Mutations in a minibinder against HpaR

The target is HpaR, the homoprotocatechuate degradation operon regulator from Rhodopseudomonas.

Target sequence: MRKNSPPSLRAKRSNPAARPKSGLLRDAPRKGGDVRGESKPPMREFSRSLPMLLLRGREAVMRHFRPLLRAHGLSEQQWRILRVLAAAEAIEVTELAERAFLLGPSLSRMLRDLEARKLVTRKLVKDDQRRSTVSITAKGSKLIAAVAPFSEAIYAEITRRTGGDRLAELQDLLRVLEASLIAMPVRHAGSAVDSEAEFRSTRAIQKRPRAKSAAPGGDDE

Starting binder sequence: PSEAFRRLFAAAQKAMAALDAGNSDDPEFERLNAEVLRHFRAALREYGLEAAVMFDEAVARAQ

The predicted pose of the binder on its target:
Amino acid sequence: MRKNSPPSLRAKRSNPAARPKSGLLRDAPRKGGDVRGESKPPMREFSRSLPMLLLRGREAVMRHFRPLLRAHGLSEQQWRILRVLAAAEAIEVTELAERAFLLGPSLSRMLRDLEARKLVTRKLVKDDQRRSTVSITAKGSKLIAAVAPFSEAIYAEITRRTGGDRLAELQDLLRVLEASLIAMPVRHAGSAVDSEAEFRSTRAIQKRPRAKSAAPGGDDE
Amino acid sequence: PSEAFRRLFAAAQKAMAALDAGNSDDPEFERLNAEVLRHFRAALREYGLEAAVMFDEAVARAQ
Repeated sequence: MRKNSPPSLRAKRSNPAARPKSGLLRDAPRKGGDVRGESKPPMREFSRSLPMLLLRGREAVMRHFRPLLRAHGLSEQQWRILRVLAAAEAIEVTELAERAFLLGPSLSRMLRDLEARKLVTRKLVKDDQRRSTVSITAKGSKLIAAVAPFSEAIYAEITRRTGGDRLAELQDLLRVLEASLIAMPVRHAGSAVDSEAEFRSTRAIQKRPRAKSAAPGGDDE
Repeated sequence: PSEAFRRLFAAAQKAMAALDAGNSDDPEFERLNAEVLRHFRAALREYGLEAAVMFDEAVARAQ
């Protein structure tokens, strides 16, 4: 009973930046400076590079979840904050930023809004007033529970459209990719890590792999 | 479709106002959210994943 679907290809507009115009596909990077001189190393076409494919894939998925989050008064980033807090008791603000993949200033702004809405609470660490911990409230937990069935309905439709086996294989490959790259040494750790604070937060989350994938619900937004 | 989505948005606004005004045990919020969910599932059945985008566009127009 698949009424839904002519490929939602009105969705053609849903990712306009992702498609190069008019068929001139850029292959693998050009060899040896044919275009600009022999000293330039070849480079992949930017839109087909691994980082861009991951970004485009993420955006293709997330564009279907954002409207439901907005209907519940949440940004995607606020949703990540709530979901991280729901999996833990209380978390120091710096750890929360890492686990939610947020820069400190962005987290601070979002915590003020969530606290004003009584979805989270913040307490100063005793004897260290520069540090605070954050916890989700019962109201915040209720909001997560209210969003869950909407999120599951979207997941079911994505799974139907993509194919469950194909989606599971993709997820496994993404886990392998991440595990392989996290094990590599970082040559300029200080500067690279700082500019990639969002990327570093992934390692903090990996300490308990698949705890979320085993949970009912399956909202891994 | 745009009238259905306006009703869905109005229902969602009512549900969120009830949550913001009440406590975590507010049965009005739960009732309203269940109504929103019912409409959203119907939209998914009819329009597939495009339903989420259509809903977002209707919300933007209502503002």

All structures and binding outcomes here are computed predictions, and none has been measured.

Step 1. Binder Leu37, in helix 2, rests against the target's Pro149 and Phe150. With the starting design as the baseline, what does L37I do?

Result: The variant is predicted to bind worse. It cannot be placed reliably on the target, so its contacts are unknown. Isoleucine branches closer to the backbone than leucine and may fit this surface less well.

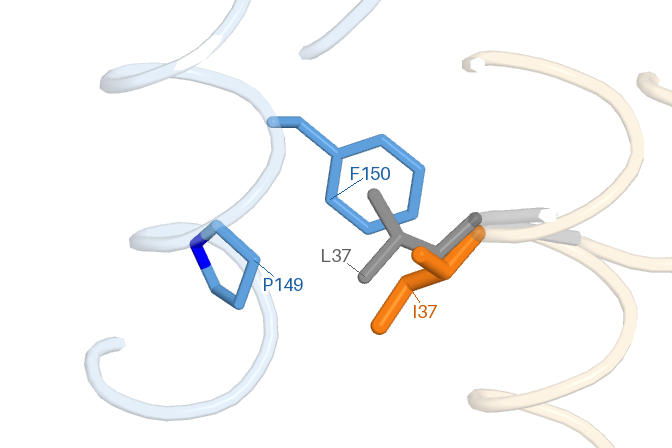
L37I beside target Pro149 and Phe150, with the old side chain in gray, the new one in orange and target residues in blue. Throughout, dashed lines are the polar contacts of just the one model drawn; the text counts only contacts that most of the models share.

Step 2. What if L37T puts threonine in place of that same leucine, next to target Pro149 and Phe150?

Result: This mutation comes out behind in the prediction, again without a dependable binding geometry. Threonine shares isoleucine's early branch, which suggests that leucine's shape or its greater tendency to form a helix matters here.

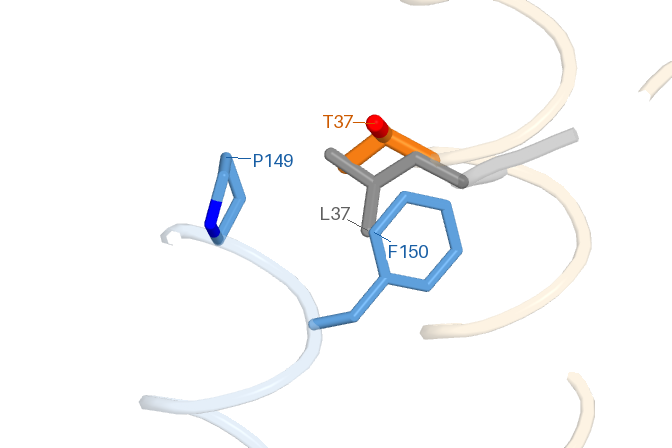
L37T with target Pro149 and Phe150.

Step 3. Binder Leu49, in helix 3, makes a backbone hydrogen bond to target His64 and lies against His64, Glu157, Ile158 and Arg161. How does L49F fare?

Result: The change is computed to be unfavorable. The bound arrangement is uncertain, but a rigid ring may be harder to accommodate here than leucine.

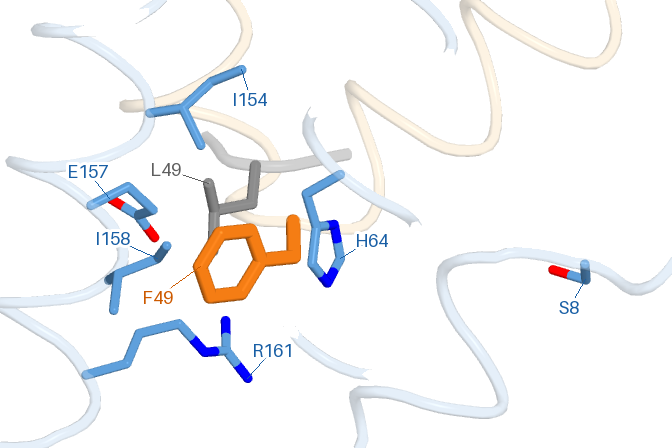
L49F with target Ser8, His64, Ile154, Glu157, Ile158 and Arg161.

Step 4. Binder Ala12, in helix 1, only grazes target Ala71. What happens with the much larger side chain of A12W?

Result: The variant is predicted to bind far better and becomes the baseline. Trp12 hydrogen-bonds to target His72 and packs against both His72 and Phe150. The binder shifts, bringing its Leu8 onto Phe150, while its Asn33 trades a hydrogen bond with His72 for one with the target's Ala145 backbone. The indole's broad surface and hydrogen-bond donor probably outweigh the losses, which include the salt bridge from binder Glu30 to target Lys142.

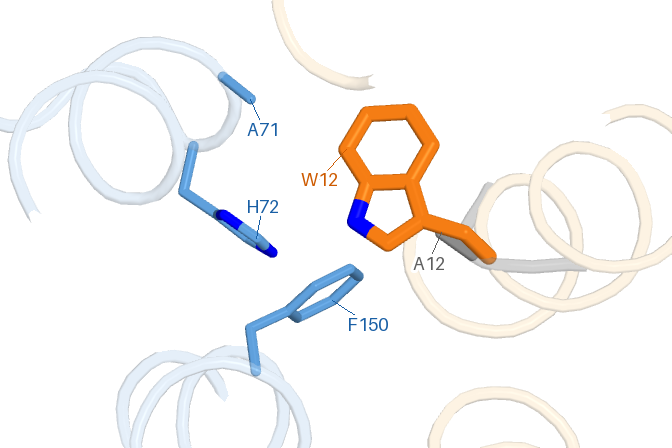
A12W with target Ala71, His72 and Phe150, the old binder superimposed on the new pose.

Step 5. Binder Trp12 now spans target His72 and Phe150. What is the effect of a smaller aromatic ring, W12H?

Result: It falls far behind in the prediction. His12 still touches target His72 and hydrogen-bonds to the Ala71 backbone, but the binder moves, and neither its residue 12 nor its Leu8 reaches Phe150. A hydrogen bond apparently cannot substitute for tryptophan's large nonpolar face.

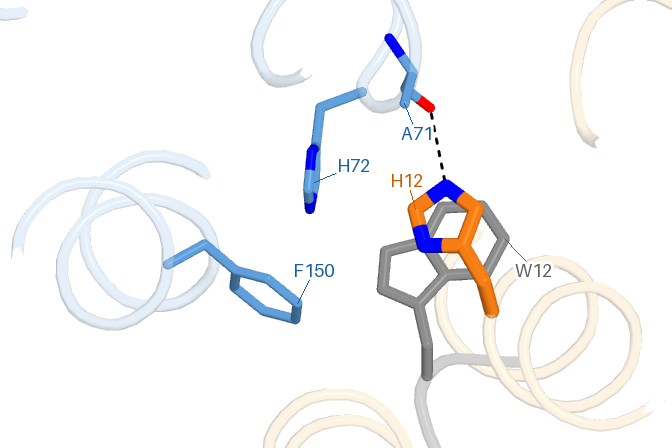
W12H with target Ala71, His72 and Phe150.

Step 6. Binder Phe40, in helix 2, sits among target Leu68, Phe150, Ala153 and Ile154. What follows from F40A?

Result: Predicted binding is much worse. Ala40 retains only the Phe150 contact, and binder Trp12 loses its own contact with that target ring. Removing the phenyl group probably leaves a gap in the hydrophobic center of the interface.

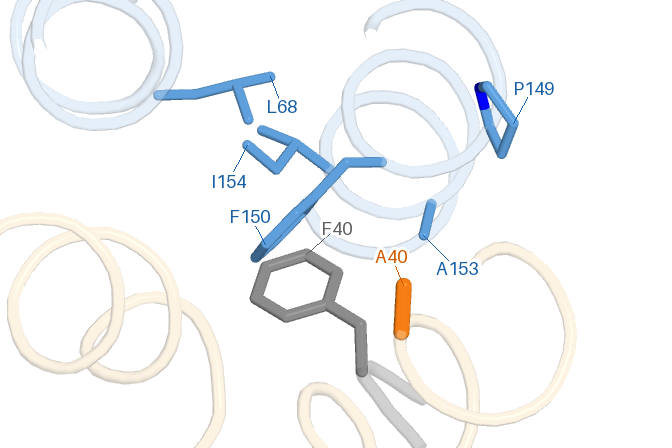
F40A with target Leu68, Pro149, Phe150, Ala153 and Ile154.

Step 7. Binder Leu8, in helix 1, leans on target Phe150. How does L8Y compare?

Result: The mutation is computed to be strongly unfavorable, and no trustworthy complex emerges. Tyrosine may be too bulky, or its hydroxyl too polar, for the space beside Phe150.

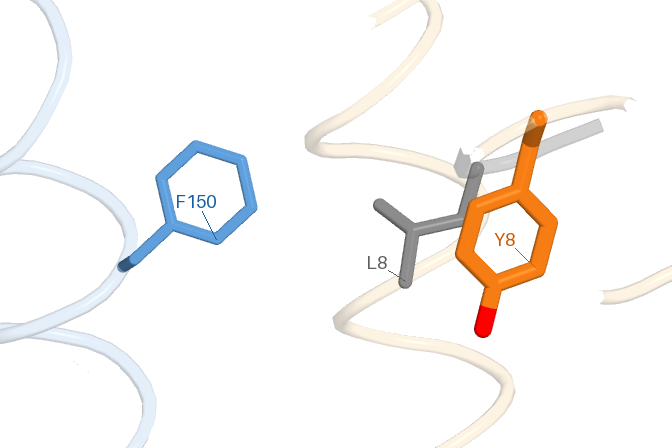
L8Y with target Phe150.

Step 8. Binder Gly48, in the loop before helix 3, makes glancing contact with target Arg161. What does G48Y do?

Result: The variant comes out far behind in the prediction, with its position on the target unresolved. Glycine permits backbone angles that other residues resist, so tyrosine may strain the turn.

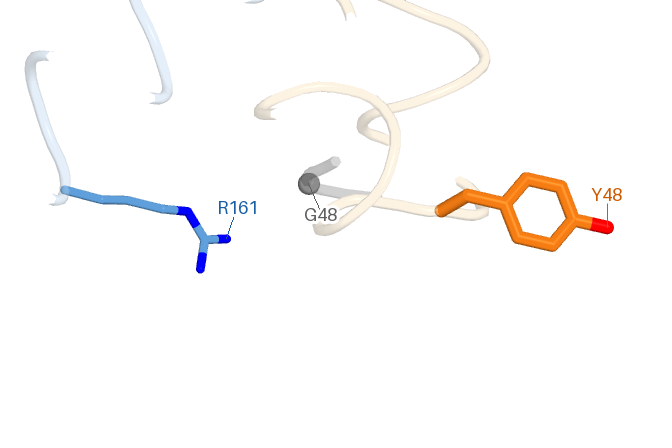
G48Y with target Arg161, the variant superimposed on the earlier design's pose.

Step 9. In helix 3, binder Glu50 forms a salt bridge with target Lys3, and binder Ala52 touches target Leu68. How does E50M+A52S fare?

Result: Together they are predicted to bind far worse, leaving no reliable structure to inspect. Losing the charge or placing a hydroxyl against a leucine could each be costly, but their effects cannot be separated.

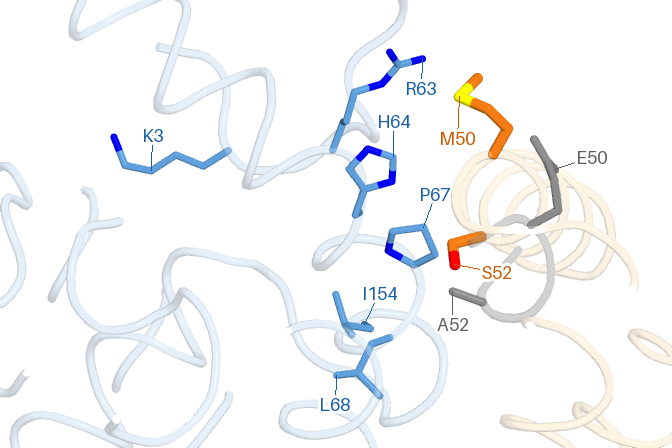
E50M+A52S with target Lys3, Arg63, His64, Pro67, Leu68 and Ile154.

Step 10. Binder Asn33, in helix 2, hydrogen-bonds to the backbone of target Ala145 and touches Pro149. What happens with N33M?

Result: The prediction puts it behind the baseline. Met33 lies against target Ala146 and Pro149 without the hydrogen bond, and binder Met16 loses contact with target His72. Nonpolar packing seems not to compensate for the amide's bond to the backbone.

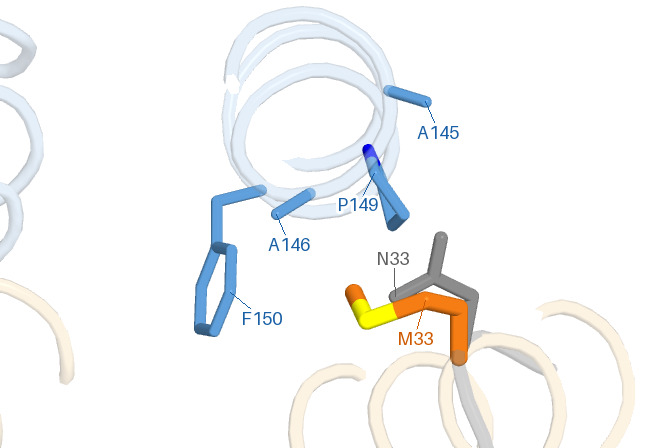
N33M with target Ala145, Ala146, Pro149 and Phe150.

Step 11. Binder Val36, also in helix 2, packs against target Phe150. What comes of V36T, which swaps a methyl group for a hydroxyl?

Result: The swap is computed to be unfavorable. Thr36 still meets Phe150, but nearby packing rearranges, with binder Phe40 leaving target Leu68 and binder Leu49 exchanging target Ile154 for Ile158. Since the shapes are so similar, the likely cost is burying a polar group.

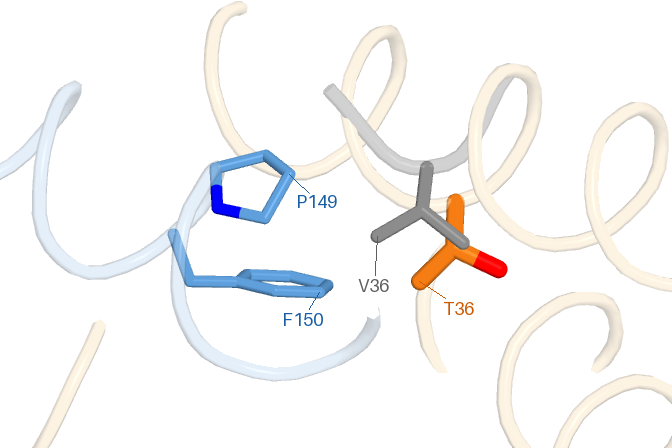
V36T with target Pro149 and Phe150.

Step 12. Binder Leu19, in helix 1, contacts target Lys139, Lys142 and Leu143, while binder Ala52 touches target Leu68. What does L19I+A52L do?

Result: The pair comes out ahead in the prediction and joins A12W in the baseline. Ile19 stays against the lysines but leaves Leu143, and Leu52 reaches target Phe150 and Ile154. Binder Phe40 gives up target Leu68 and Ile154 and gains Pro149. Fuller packing by Leu52 is a plausible explanation, although neither mutation is tested alone.

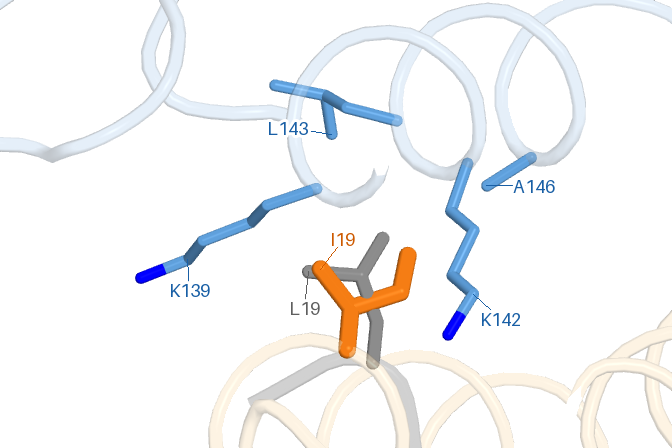
L19I with target Lys139, Lys142, Leu143 and Ala146.

Step 13. Binder Ile19 rests on target Lys139 and Lys142, and binder Asn23, in the following loop, makes a backbone hydrogen bond to Lys142. How does I19E+N23I compare?

Result: This variant is predicted to bind much worse. Neither new residue keeps a consistent contact, the binder shifts, and its Trp12 loses both the hydrogen bond to target His72 and the packing on Phe150. Glu19 finds no lasting salt bridge with the lysines. This edge may help position the rest of the interface, though either mutation could be responsible.

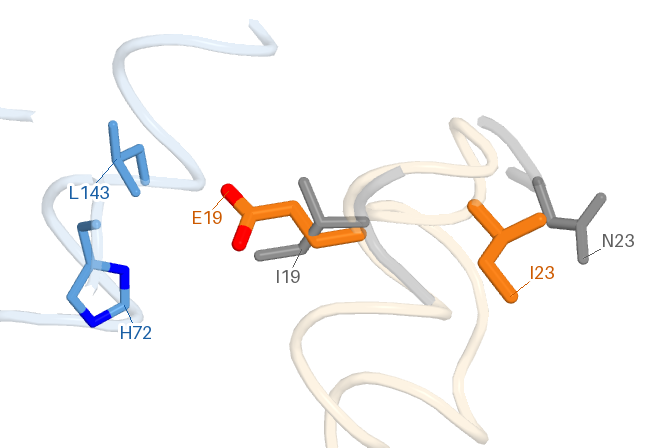
I19E+N23I with target His72 and Leu143, the old binder superimposed on the new pose.

Step 14. Binder Phe55, in helix 3, lies against target His72 and Phe150. What is the effect of F55L?

Result: The mutation is computed to be favorable and is carried into the baseline. Leu55 touches target Ala71 and Phe150, while binder Leu49, Val53 and Asp56 gain contacts with target Ile154, Pro67 and Arg70, respectively. The smaller side chain may let helix 3 settle closer along its length.

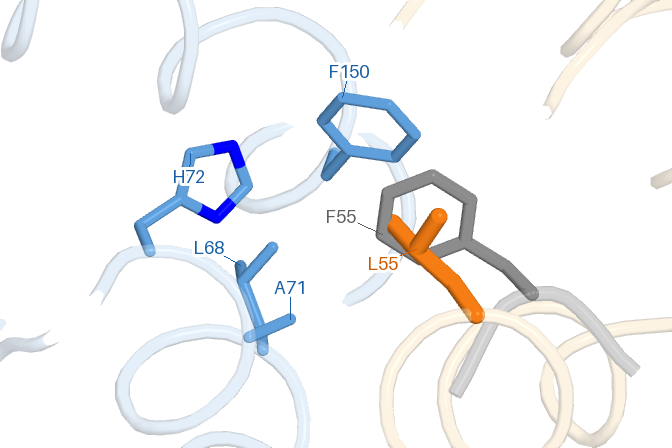
F55L with target Leu68, Ala71, His72 and Phe150.

Step 15. Binder Leu49 now touches target Ile154 and Glu157 from the start of helix 3. What happens with L49P?

Result: Proline comes out behind in the prediction. It keeps only the Glu157 contact, and binder Val53, Leu55 and Asp56 lose their packing on target Pro67, Ala71 and Arg70. Its short, constrained ring probably changes how the helix sits.

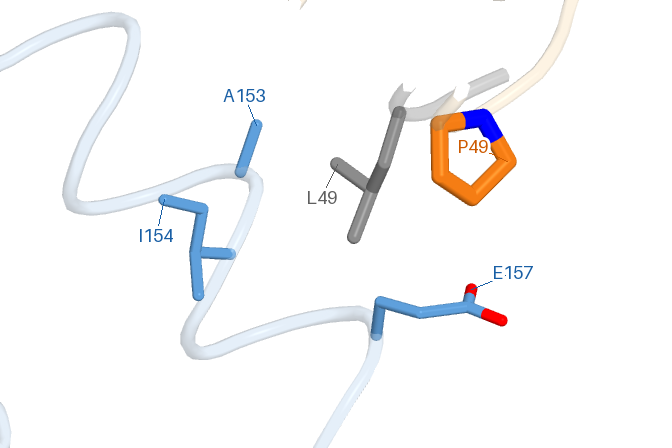
L49P with target Ala153, Ile154 and Glu157.

Step 16. Binder Asp25, in the loop between helices 1 and 2, just brushes target Lys142. What does D25S do?

Result: Predicted binding is about the same, and the baseline keeps Asp25. Ser25 is similarly marginal to Lys142, and binder Phe29 loses contact with target Ala146 at no evident cost. The charge at this position seems to contribute little.

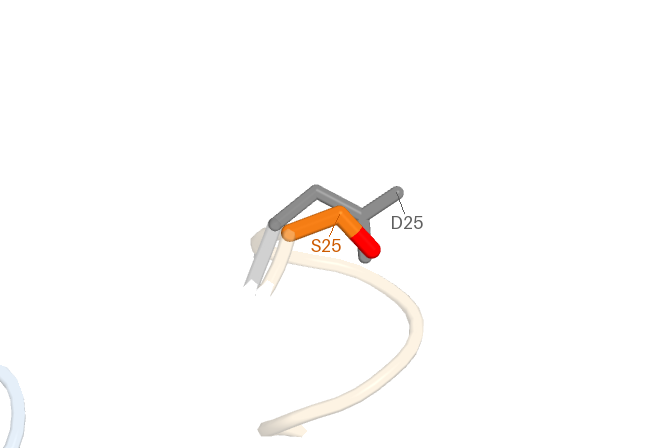
D25S, with no target residue near enough to be drawn.

The best design of the series carries A12W+L19I+A52L+F55L. It is predicted to bind far better than the starting design, with a confidently modelled interface.

Final binder sequence: PSEAFRRLFAAWQKAMAAIDAGNSDDPEFERLNAEVLRHFRAALREYGLEALVMLDEAVARAQ

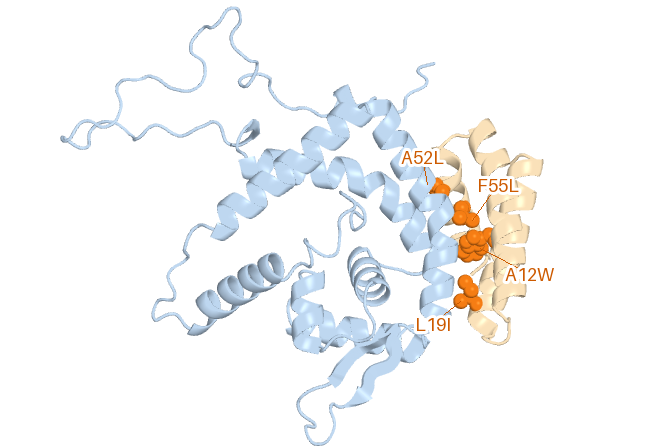
The final complex, with the target in pale blue, the binder in pale orange and side chains that differ from the start as orange spheres.

What does this target want from a binder? The predictions favor close hydrophobic packing around target Phe150, supplied by binder Leu8, Trp12, Val36, Phe40, Leu52 and Leu55, with Leu37 on the neighboring target Pro149. Large aromatics are favored at binder positions 12 and 40, with tryptophan at 12 also hydrogen-bonding to target His72. Leucine is preferred to the alternatives tried at 8, 37, 49 and 55, and Leu52 is favored in combination with Ile19.

Around that core, the predictions favor keeping binder Asn33 for its bond to the target backbone, and Gly48 in the turn. The final model also pairs binder Asp26 with target Lys142 and binder Asp56 with target Arg70, though no step mutates either aspartate. The predictions argue against shrinking binder residues 12 or 40, placing threonine at 36, branching near the backbone at 37, and introducing tyrosine at 8 or 48 or phenylalanine or proline at 49. They also disfavor E50M+A52S and I19E+N23I, each judged only as a pair.